The starting design was an antibody Fv modelled against a plasmid stabilization protein from Planctomycetia, lying mainly across two of its helices.

Target: MKPTTLHEDAEAELCQALEYYAGQRPGLDGEFRREFEEALKRIRENPLTYAVEDDDGVRYCPLRRFPYTLVYVDLNDCVWVAAMAHQHRRPRYWAIRRPSV

Starting design: VH: DVQLQESGPSLVKPSQTLSLTCSVTGDSITRDFWSWIRKFPGNRLEYMGFVSSSGFALYNPSLKSRISITRDTSKNQYYLDLNSVTTEDTATYYCANWGFDYWGQGTLVTVSA VL: DIVLTQSPATLSVTPGNSVSLSCRASQSVGEDLHWYQQKSHESPRLLIKYANQLQSGIPSRFSGSGSGTDFTLSINSVETEDFGMYFCQQVYNSASTFGGGTKLEIK

Modelled complex:
Amino acid sequence: MKPTTLHEDAEAELCQALEYYAGQRPGLDGEFRREFEEALKRIRENPLTYAVEDDDGVRYCPLRRFPYTLVYVDLNDCVWVAAMAHQHRRPRYWAIRRPSV
Amino acid sequence: DVQLQESGPSLVKPSQTLSLTCSVTGDSITRDFWSWIRKFPGNRLEYMGFVSSSGFALYNPSLKSRISITRDTSKNQYYLDLNSVTTEDTATYYCANWGFDYWGQGTLVTVSA
Amino acid sequence: DIVLTQSPATLSVTPGNSVSLSCRASQSVGEDLHWYQQKSHESPRLLIKYANQLQSGIPSRFSGSGSGTDFTLSINSVETEDFGMYFCQQVYNSASTFGGGTKLEIK
């Protein structure tokens, strides 16, 4: 099972969501974290679970109860997460992002 | 396999900053998030917080004014700084990943005049 | 803070017998509860994630159950290597807390 890595802006988006949900209701941040971990496990175990929607190799794993989507690419040596995309962000706002070396 | 090792002083004076290092081997720290946990005398455990691989940190609210967790990807290390310590901060300090699958062996830090 | 109360504080058992350890939360934490074993001079070892998910490498004699406020760690046919401290941890929110522990010792 190959590792997963997040773009630094995807990490920022994840941490900002955790902080936001912690401020909304006790335990909501834990529910969000659990869904994130489950989504990450799904794409790590089978990166091909979600179809490529464009010709750039990008795949989309939506969370079920939260308005966020893991935007990821199946690379040779890792599953790379480009974004924790909130549904209200502009389409493909993450498209400039690139994996680290 | 991933291995974690805590290092730092075993004795710190009250009002000083407690500074610890966690050295990670077997994988890059950029592939996970990294936590600090401490165990007080009497077997009480406390989750302190984590840092992401890119440097974002979230802390236990009880420590938020005194704690800093940082990392250095070039050294594959992450760090705990706890300011203004008192004798109540005497504990064994553990580093661990965010999922709690990997733990260091722990390092006892005594805060004493 | 969410308080986790573990009972009993000490549990004496003859190897081969089965035991159950209790963790009670001061408010509902859903299934967001982990169980750890810690032997003398060792770091904590994660046994169970999310109430009932047995971790890789942990013997099948360990199991977890419960949700909400009442959680149980069960050890079927206790072996001599099982003696030590057991802790529960709630991961329901960022102010994650641990129980006070149950010491499992030889009778």
């Amino acid at each position: 099972m190959k590792p997963t890595t997040l773009h630094e802006d995807a990490e920022a988006e994840l941490c900002q969501a955790l902080e936001y949900y912690a401020g909304q209701r006790p335990g909501l941040d834990g529910e969000f974290r659990r869904e994130f971990e489950e989504a990450l496990k799904r794409i790590r175990e089978n990166p091909l679970t979600y179809a490529v929607e464009d010709d750039d190799g990008v795949r989309y794993c939506p969370l079920r109860r939260f308005p966020y989507t893991l935007v990821y690419v199946d690379l040779n040596d890792c599953v790379w997460v480009a974004a924790m995309a909130h549904q209200h962000r502009r389409p493909r706002y993450w498209a400039i992002r690139r994996p680290s070396v | 396999d991933v291995q974690l090792q805590e290092s730092g002083p075993s004795l710190v004076k009250p009002s000083q900053t407690l500074s610890l290092t966690c050295s990670v081997t077997g994988d890059s720290i950029t592939r996970d998030f990294w936590s600090w946990i401490r165990k007080f005398p009497g077997n009480r455990l406390e989750y302190m917080g984590f840092v992401s691989s890119s440097g974002f940190a979230l802390y236990n609210p009880s420590l938020k004014s005194r704690i800093s967790i940082t990392r250095d990807t070039s050294k594959n290390q992450y760090y705990l700084d706890l300011n203004s310590v008192t004798t109540e901060d005497t504990a064994t300090y553990y580093c661990a990943n965010w999922g709690f699958d990997y733990w260091g062996q722990g390092t006892l830090v005594t805060v004493s005049a | 803070d969410i308080v986790l109360t573990q009972s009993p504080a000490t549990l004496s058992v003859t190897p081969g017998n089965s035991v159950s350890l209790s963790c009670r939360a001061s408010q509902s934490v859903g299934e967001d509860l982990h169980w750890y074993q810690q032997k003398s001079h060792e770091s904590p070892r994660l046994l169970i994630k999310y109430a009932n998910q047995l971790q890789s490498g942990i013997p099948s004699r360990f199991s977890g159950s419960g949700s909400g406020t009442d959680f149980t760690l069960s050890i079927n046919s206790v072996e001599t290597e099982d003696f030590g401290m057991y802790f529960c941890q709630q991961v329901y929110n960022s102010a994650s807390t641990f129980g006070g522990g149950t010491k499992l010792e030889i009778k």

Numbering is sequential along each chain, and residues without a VH or VL label are the target's. VH CDR-H2 covered the helix running from E8 to E19, while VH W98 reached between L18 and the second helix. VL met that second helix and the loop before it. All structures here are predictions, and every binding outcome was computed from them rather than measured.

## Design 1: VH W98F

VH W98, in CDR-H3, packed against L18, R33 and F36, and its backbone hydrogen-bonded to R33. Introducing phenylalanine greatly decreased predicted affinity. No reliable pose emerged, but the smaller ring probably underfilled the space between the helices.

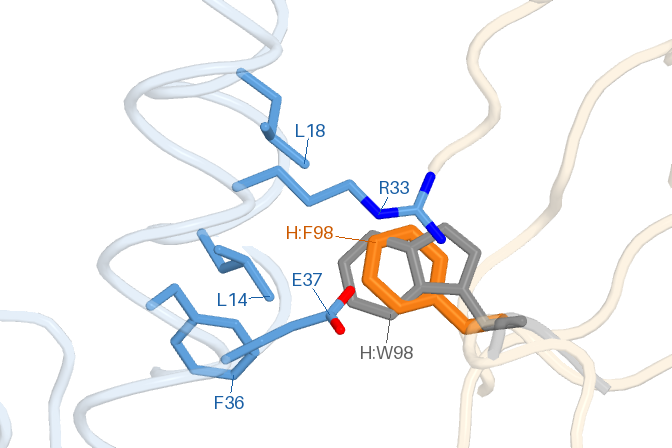
VH W98F near L14, L18, R33, F36 and E37, with the old side chain gray, the new one orange and target residues blue. Here and below, any dashes link polar atoms that lie close in one sampled model; the text goes by what most predictions agree on, which may be fewer bonds.

## Design 2: VL Y50V

VL Y50, in CDR-L2, lay against R34 and hydrogen-bonded to E37. Once valine was introduced, the Fv became a weaker predicted binder. Valine, short and without a hydroxyl, held neither partner, and small contact gains elsewhere apparently did not compensate.

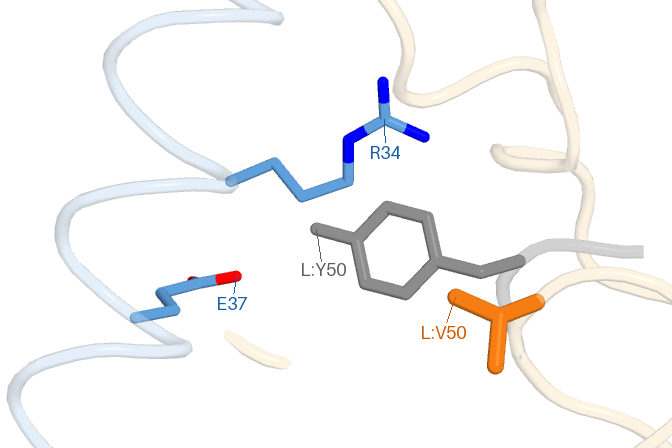
VL Y50V beside R34 and E37.

## Design 3: VH S53F

VH S53, in CDR-H2, hydrogen-bonded to E11 through backbone and side chain. With phenylalanine there, the complex was predicted to form far less readily. The Fv could not be placed with confidence; a bulky ring with no hydroxyl likely disrupted the fit around the carboxylate.

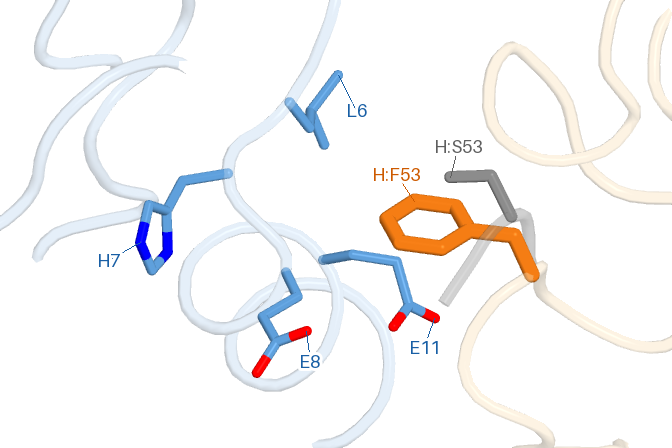
VH S53F near L6, H7, E8 and E11.

## Design 4: VH S53T

The same E11-binding serine next became threonine. This swap left predicted affinity essentially unchanged. Threonine preserved the hydrogen bonds, suggesting that a small hydroxyl side chain suffices. Elsewhere, VL K49 gained a salt bridge to E37 and VH W98 lost touch with L18. Serine stayed.

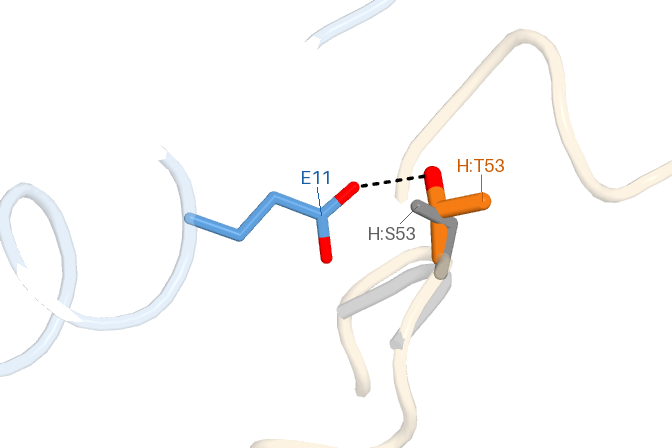
VH S53T beside E11.

## Design 5: VH L58I

VH L58, in CDR-H2, rested on L18 and E19. Once it was isoleucine, the Fv became a tighter predicted binder. Isoleucine kept those contacts and added C15, so branching nearer the backbone seems to suit this largely hydrophobic patch. This became the current lead.

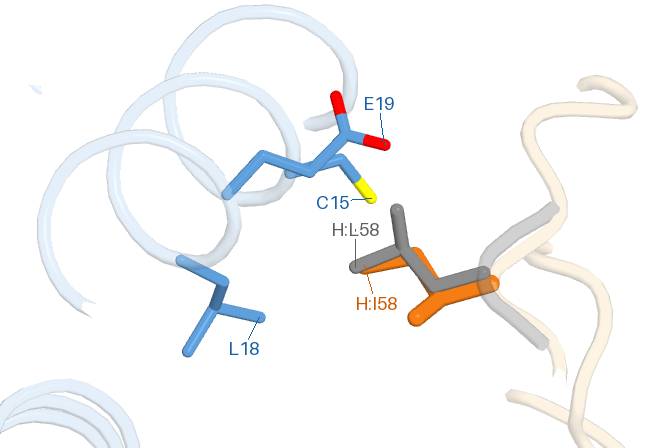
VH L58I against C15, L18 and E19.

## Design 6: VL N93D

VL N93, in CDR-L3, only grazed G27 and D29. With aspartate, the complex was expected to form about as readily. The new residue was just as peripheral, which may explain why its charge was tolerated, although VL Y92 lost its hydrogen bond to the P26 backbone. The swap was not kept.

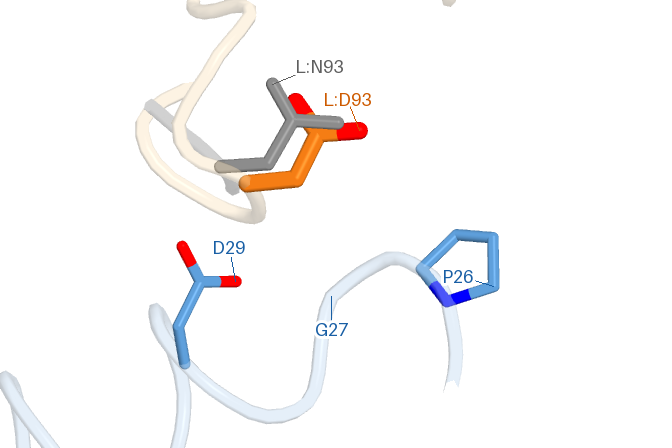
VL N93D near P26, G27 and D29.

## Design 7: VL S94D

The backbone of VL S94, also in CDR-L3, hydrogen-bonded to D29. Introducing aspartate decreased predicted affinity. The bond survived, but the new carboxylate sat close to that of D29, and the two presumably repelled each other.

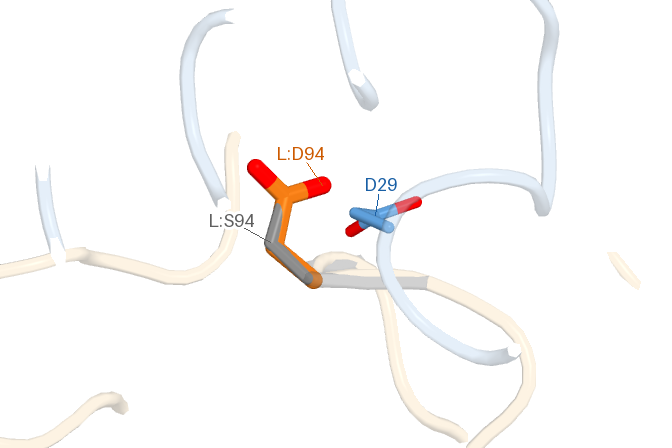
VL S94D beside D29.

## Design 8: VH S54A

VH S54, in CDR-H2, touched E8 and hydrogen-bonded to E11 through backbone and hydroxyl. Once it was alanine, modelled binding tightened. Alanine kept the backbone bond and packed against both glutamates, while VH F56 gained contact with E11. Close packing was apparently worth more here than the hydroxyl. The current lead now carried VH L58I and VH S54A.

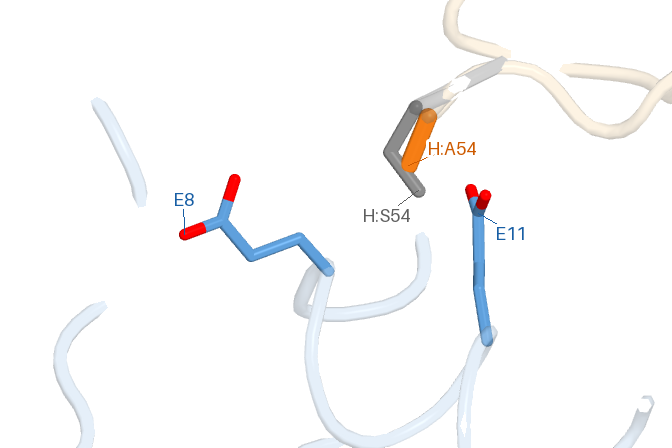
VH S54A against E8 and E11.

## Design 9: VH W98F

This swap was repeated in the current lead, where the tryptophan still touched L18, R33 and F36. The complex was again predicted to form far less readily. This time there was a pose: phenylalanine held R33 and touched E37, but lost L18 and F36. Spanning the two helices seems to take the larger indole.

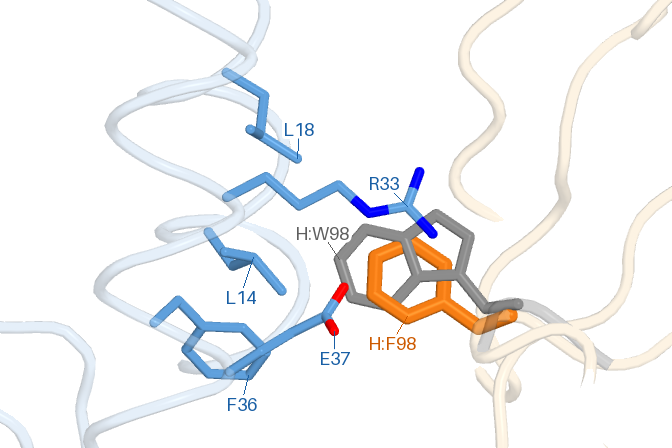
VH W98F amid L14, L18, R33, F36 and E37.

## Design 10: VH I58F

VH I58 sat on C15, L18 and E19. Introducing phenylalanine sharply decreased predicted affinity. The ring made no lasting contact with the target, though VL S94 gained a hydrogen bond to D29. Hydrophobicity alone was evidently insufficient, and the patch probably needs a compact aliphatic shape.

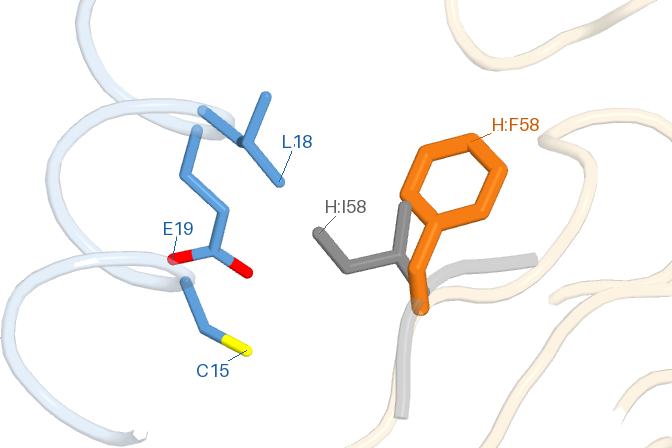
VH I58F near C15, L18 and E19.

## Design 11: VL Y92N

VL Y92, in CDR-L3, lay on P26 and G27, hydrogen-bonded to the P26 backbone, and made a backbone-to-backbone bond with G30. Once asparagine replaced it, the Fv became a tighter predicted binder. Asparagine retained G27 and the G30 bond but gave up P26, so the contacts do not explain the gain. The swap joined the current lead.

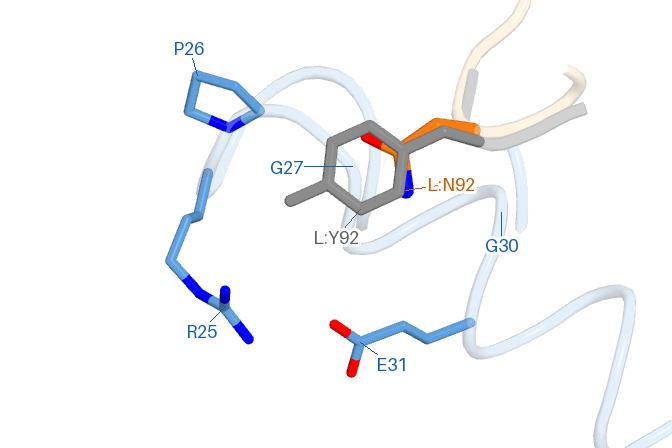
VL Y92N near R25, P26, G27, G30 and E31.

## Design 12: VH A54G

VH A54 packed on E8 and E11, with a backbone bond to E11. With glycine, the complex was expected to form less readily. The bond remained but the packing vanished, although VH S52 now pressed against E11. The methyl group therefore seems useful, and glycine may also loosen the loop.

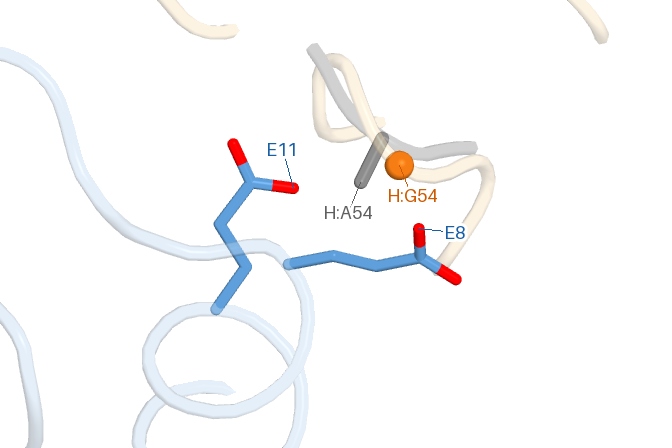
VH A54G beside E8 and E11.

## Design 13: VH S52Q

VH S52, in CDR-H2, hydrogen-bonded to E11. Introducing glutamine greatly decreased predicted affinity, and the model found no dependable placement. Glutamine can donate hydrogen bonds too, but is probably too long for a loop held this close to the helix.

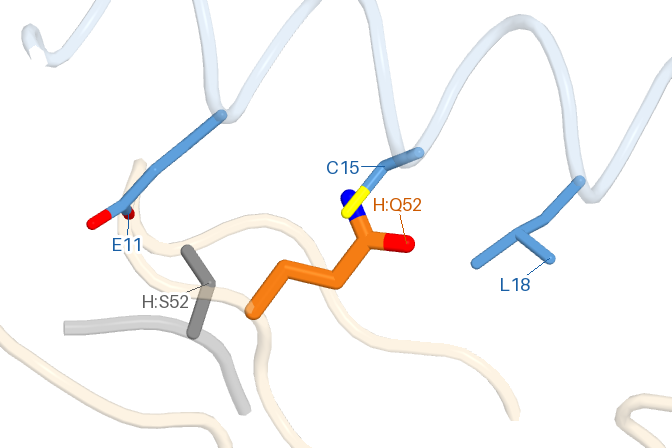
VH S52Q laid onto the earlier design's pose, near E11, C15 and L18.

## Design 14: VL N93G

VL N93 still just brushed G27 and D29. Once it was glycine, predicted binding weakened. Glycine skimmed those residues and G30, but VL N92 lost its backbone bond to G30. Since aspartate had been tolerated, a side chain here may matter mostly for steadying the loop.

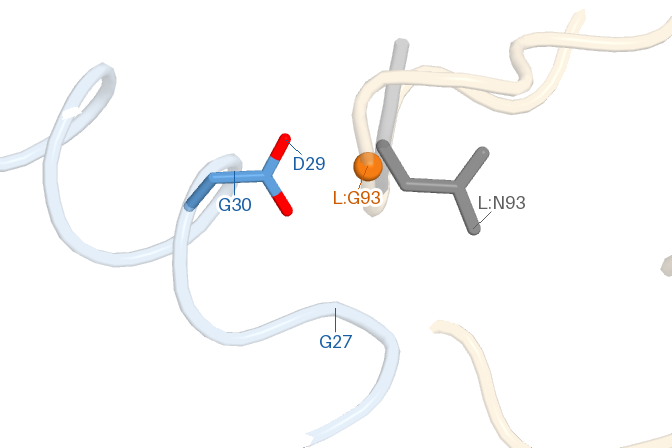
VL N93G near G27, D29 and G30.

## Design 15: VH F33A

VH F33, in CDR-H1, packed against E11 and L14. With alanine, the complex was predicted to form far less readily. Alanine had no persistent target contact and the Fv adopted a different pose, suggesting that the ring helped seat it on the first helix.

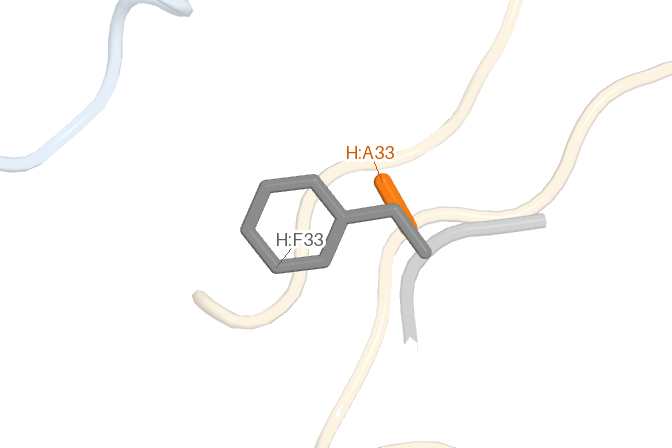
VH F33A with the old binder laid onto the new pose, where no target residue is close enough to draw.

## Design 16: VH F33H

Histidine next replaced the same phenylalanine over E11 and L14. Introducing it also greatly decreased predicted affinity. The pose was uncertain, but a smaller, more polar ring is plausibly a poor partner for L14.

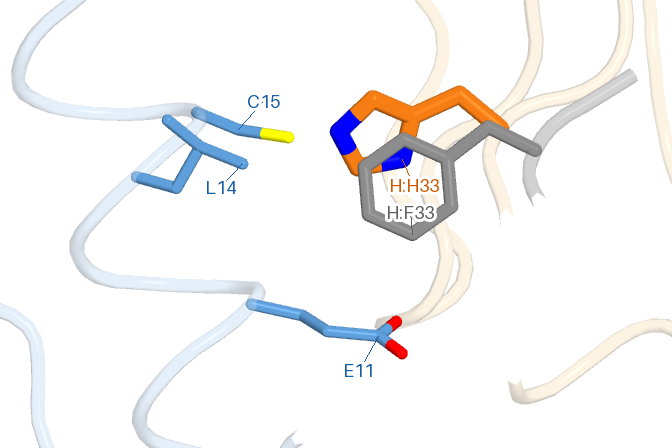
VH F33H laid onto the earlier design's pose, near E11, L14 and C15.

## The final design and its target

Design 11 was the best overall, combining VH S54A, VH L58I and VL Y92N. Its interface was modelled with confidence, and its predicted binding was far better than that of the start.

Final design: VH: DVQLQESGPSLVKPSQTLSLTCSVTGDSITRDFWSWIRKFPGNRLEYMGFVSSAGFAIYNPSLKSRISITRDTSKNQYYLDLNSVTTEDTATYYCANWGFDYWGQGTLVTVSA VL: DIVLTQSPATLSVTPGNSVSLSCRASQSVGEDLHWYQQKSHESPRLLIKYANQLQSGIPSRFSGSGSGTDFTLSINSVETEDFGMYFCQQVNNSASTFGGGTKLEIK

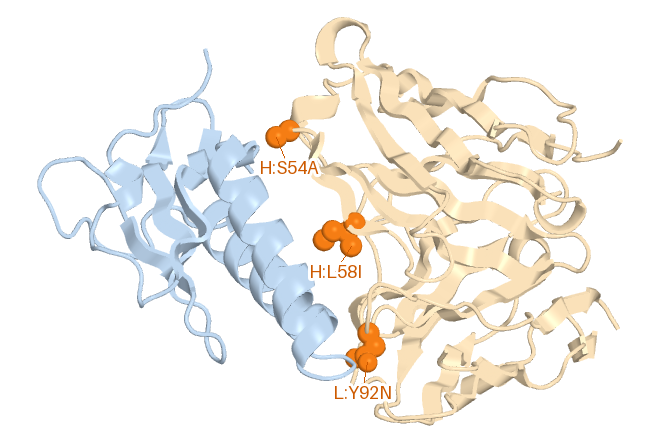
The whole final complex, with the target pale blue, the binder pale orange and side chains that differ from the start as orange spheres.

On the first helix, the predictions favor small residues around E11: serine at VH 52, serine or threonine at VH 53, and alanine at VH 54. The hydrophobic surface alongside wants phenylalanine at VH 33 over L14 and isoleucine at VH 58 over C15 and L18. On the second helix, they favor tryptophan at VH 98 against R33 and F36, and tyrosine at VL 50 against R34 and E37. The final model also had salt bridges from VL E31 and VL D32 to R34, and from VL K49 to E37, though those positions were never varied. At the target's loop, asparagine was preferred to tyrosine at VL 92, with backbone bonds from VL 92 to G30 and from VL 94 to D29.

The predictions argue against bulk at VH 52, VH 53 or VH 58, smaller side chains at VH 33, VH 98 or VL 50, glycine at VH 54 or VL 93, and a negative charge at VL 94 beside D29.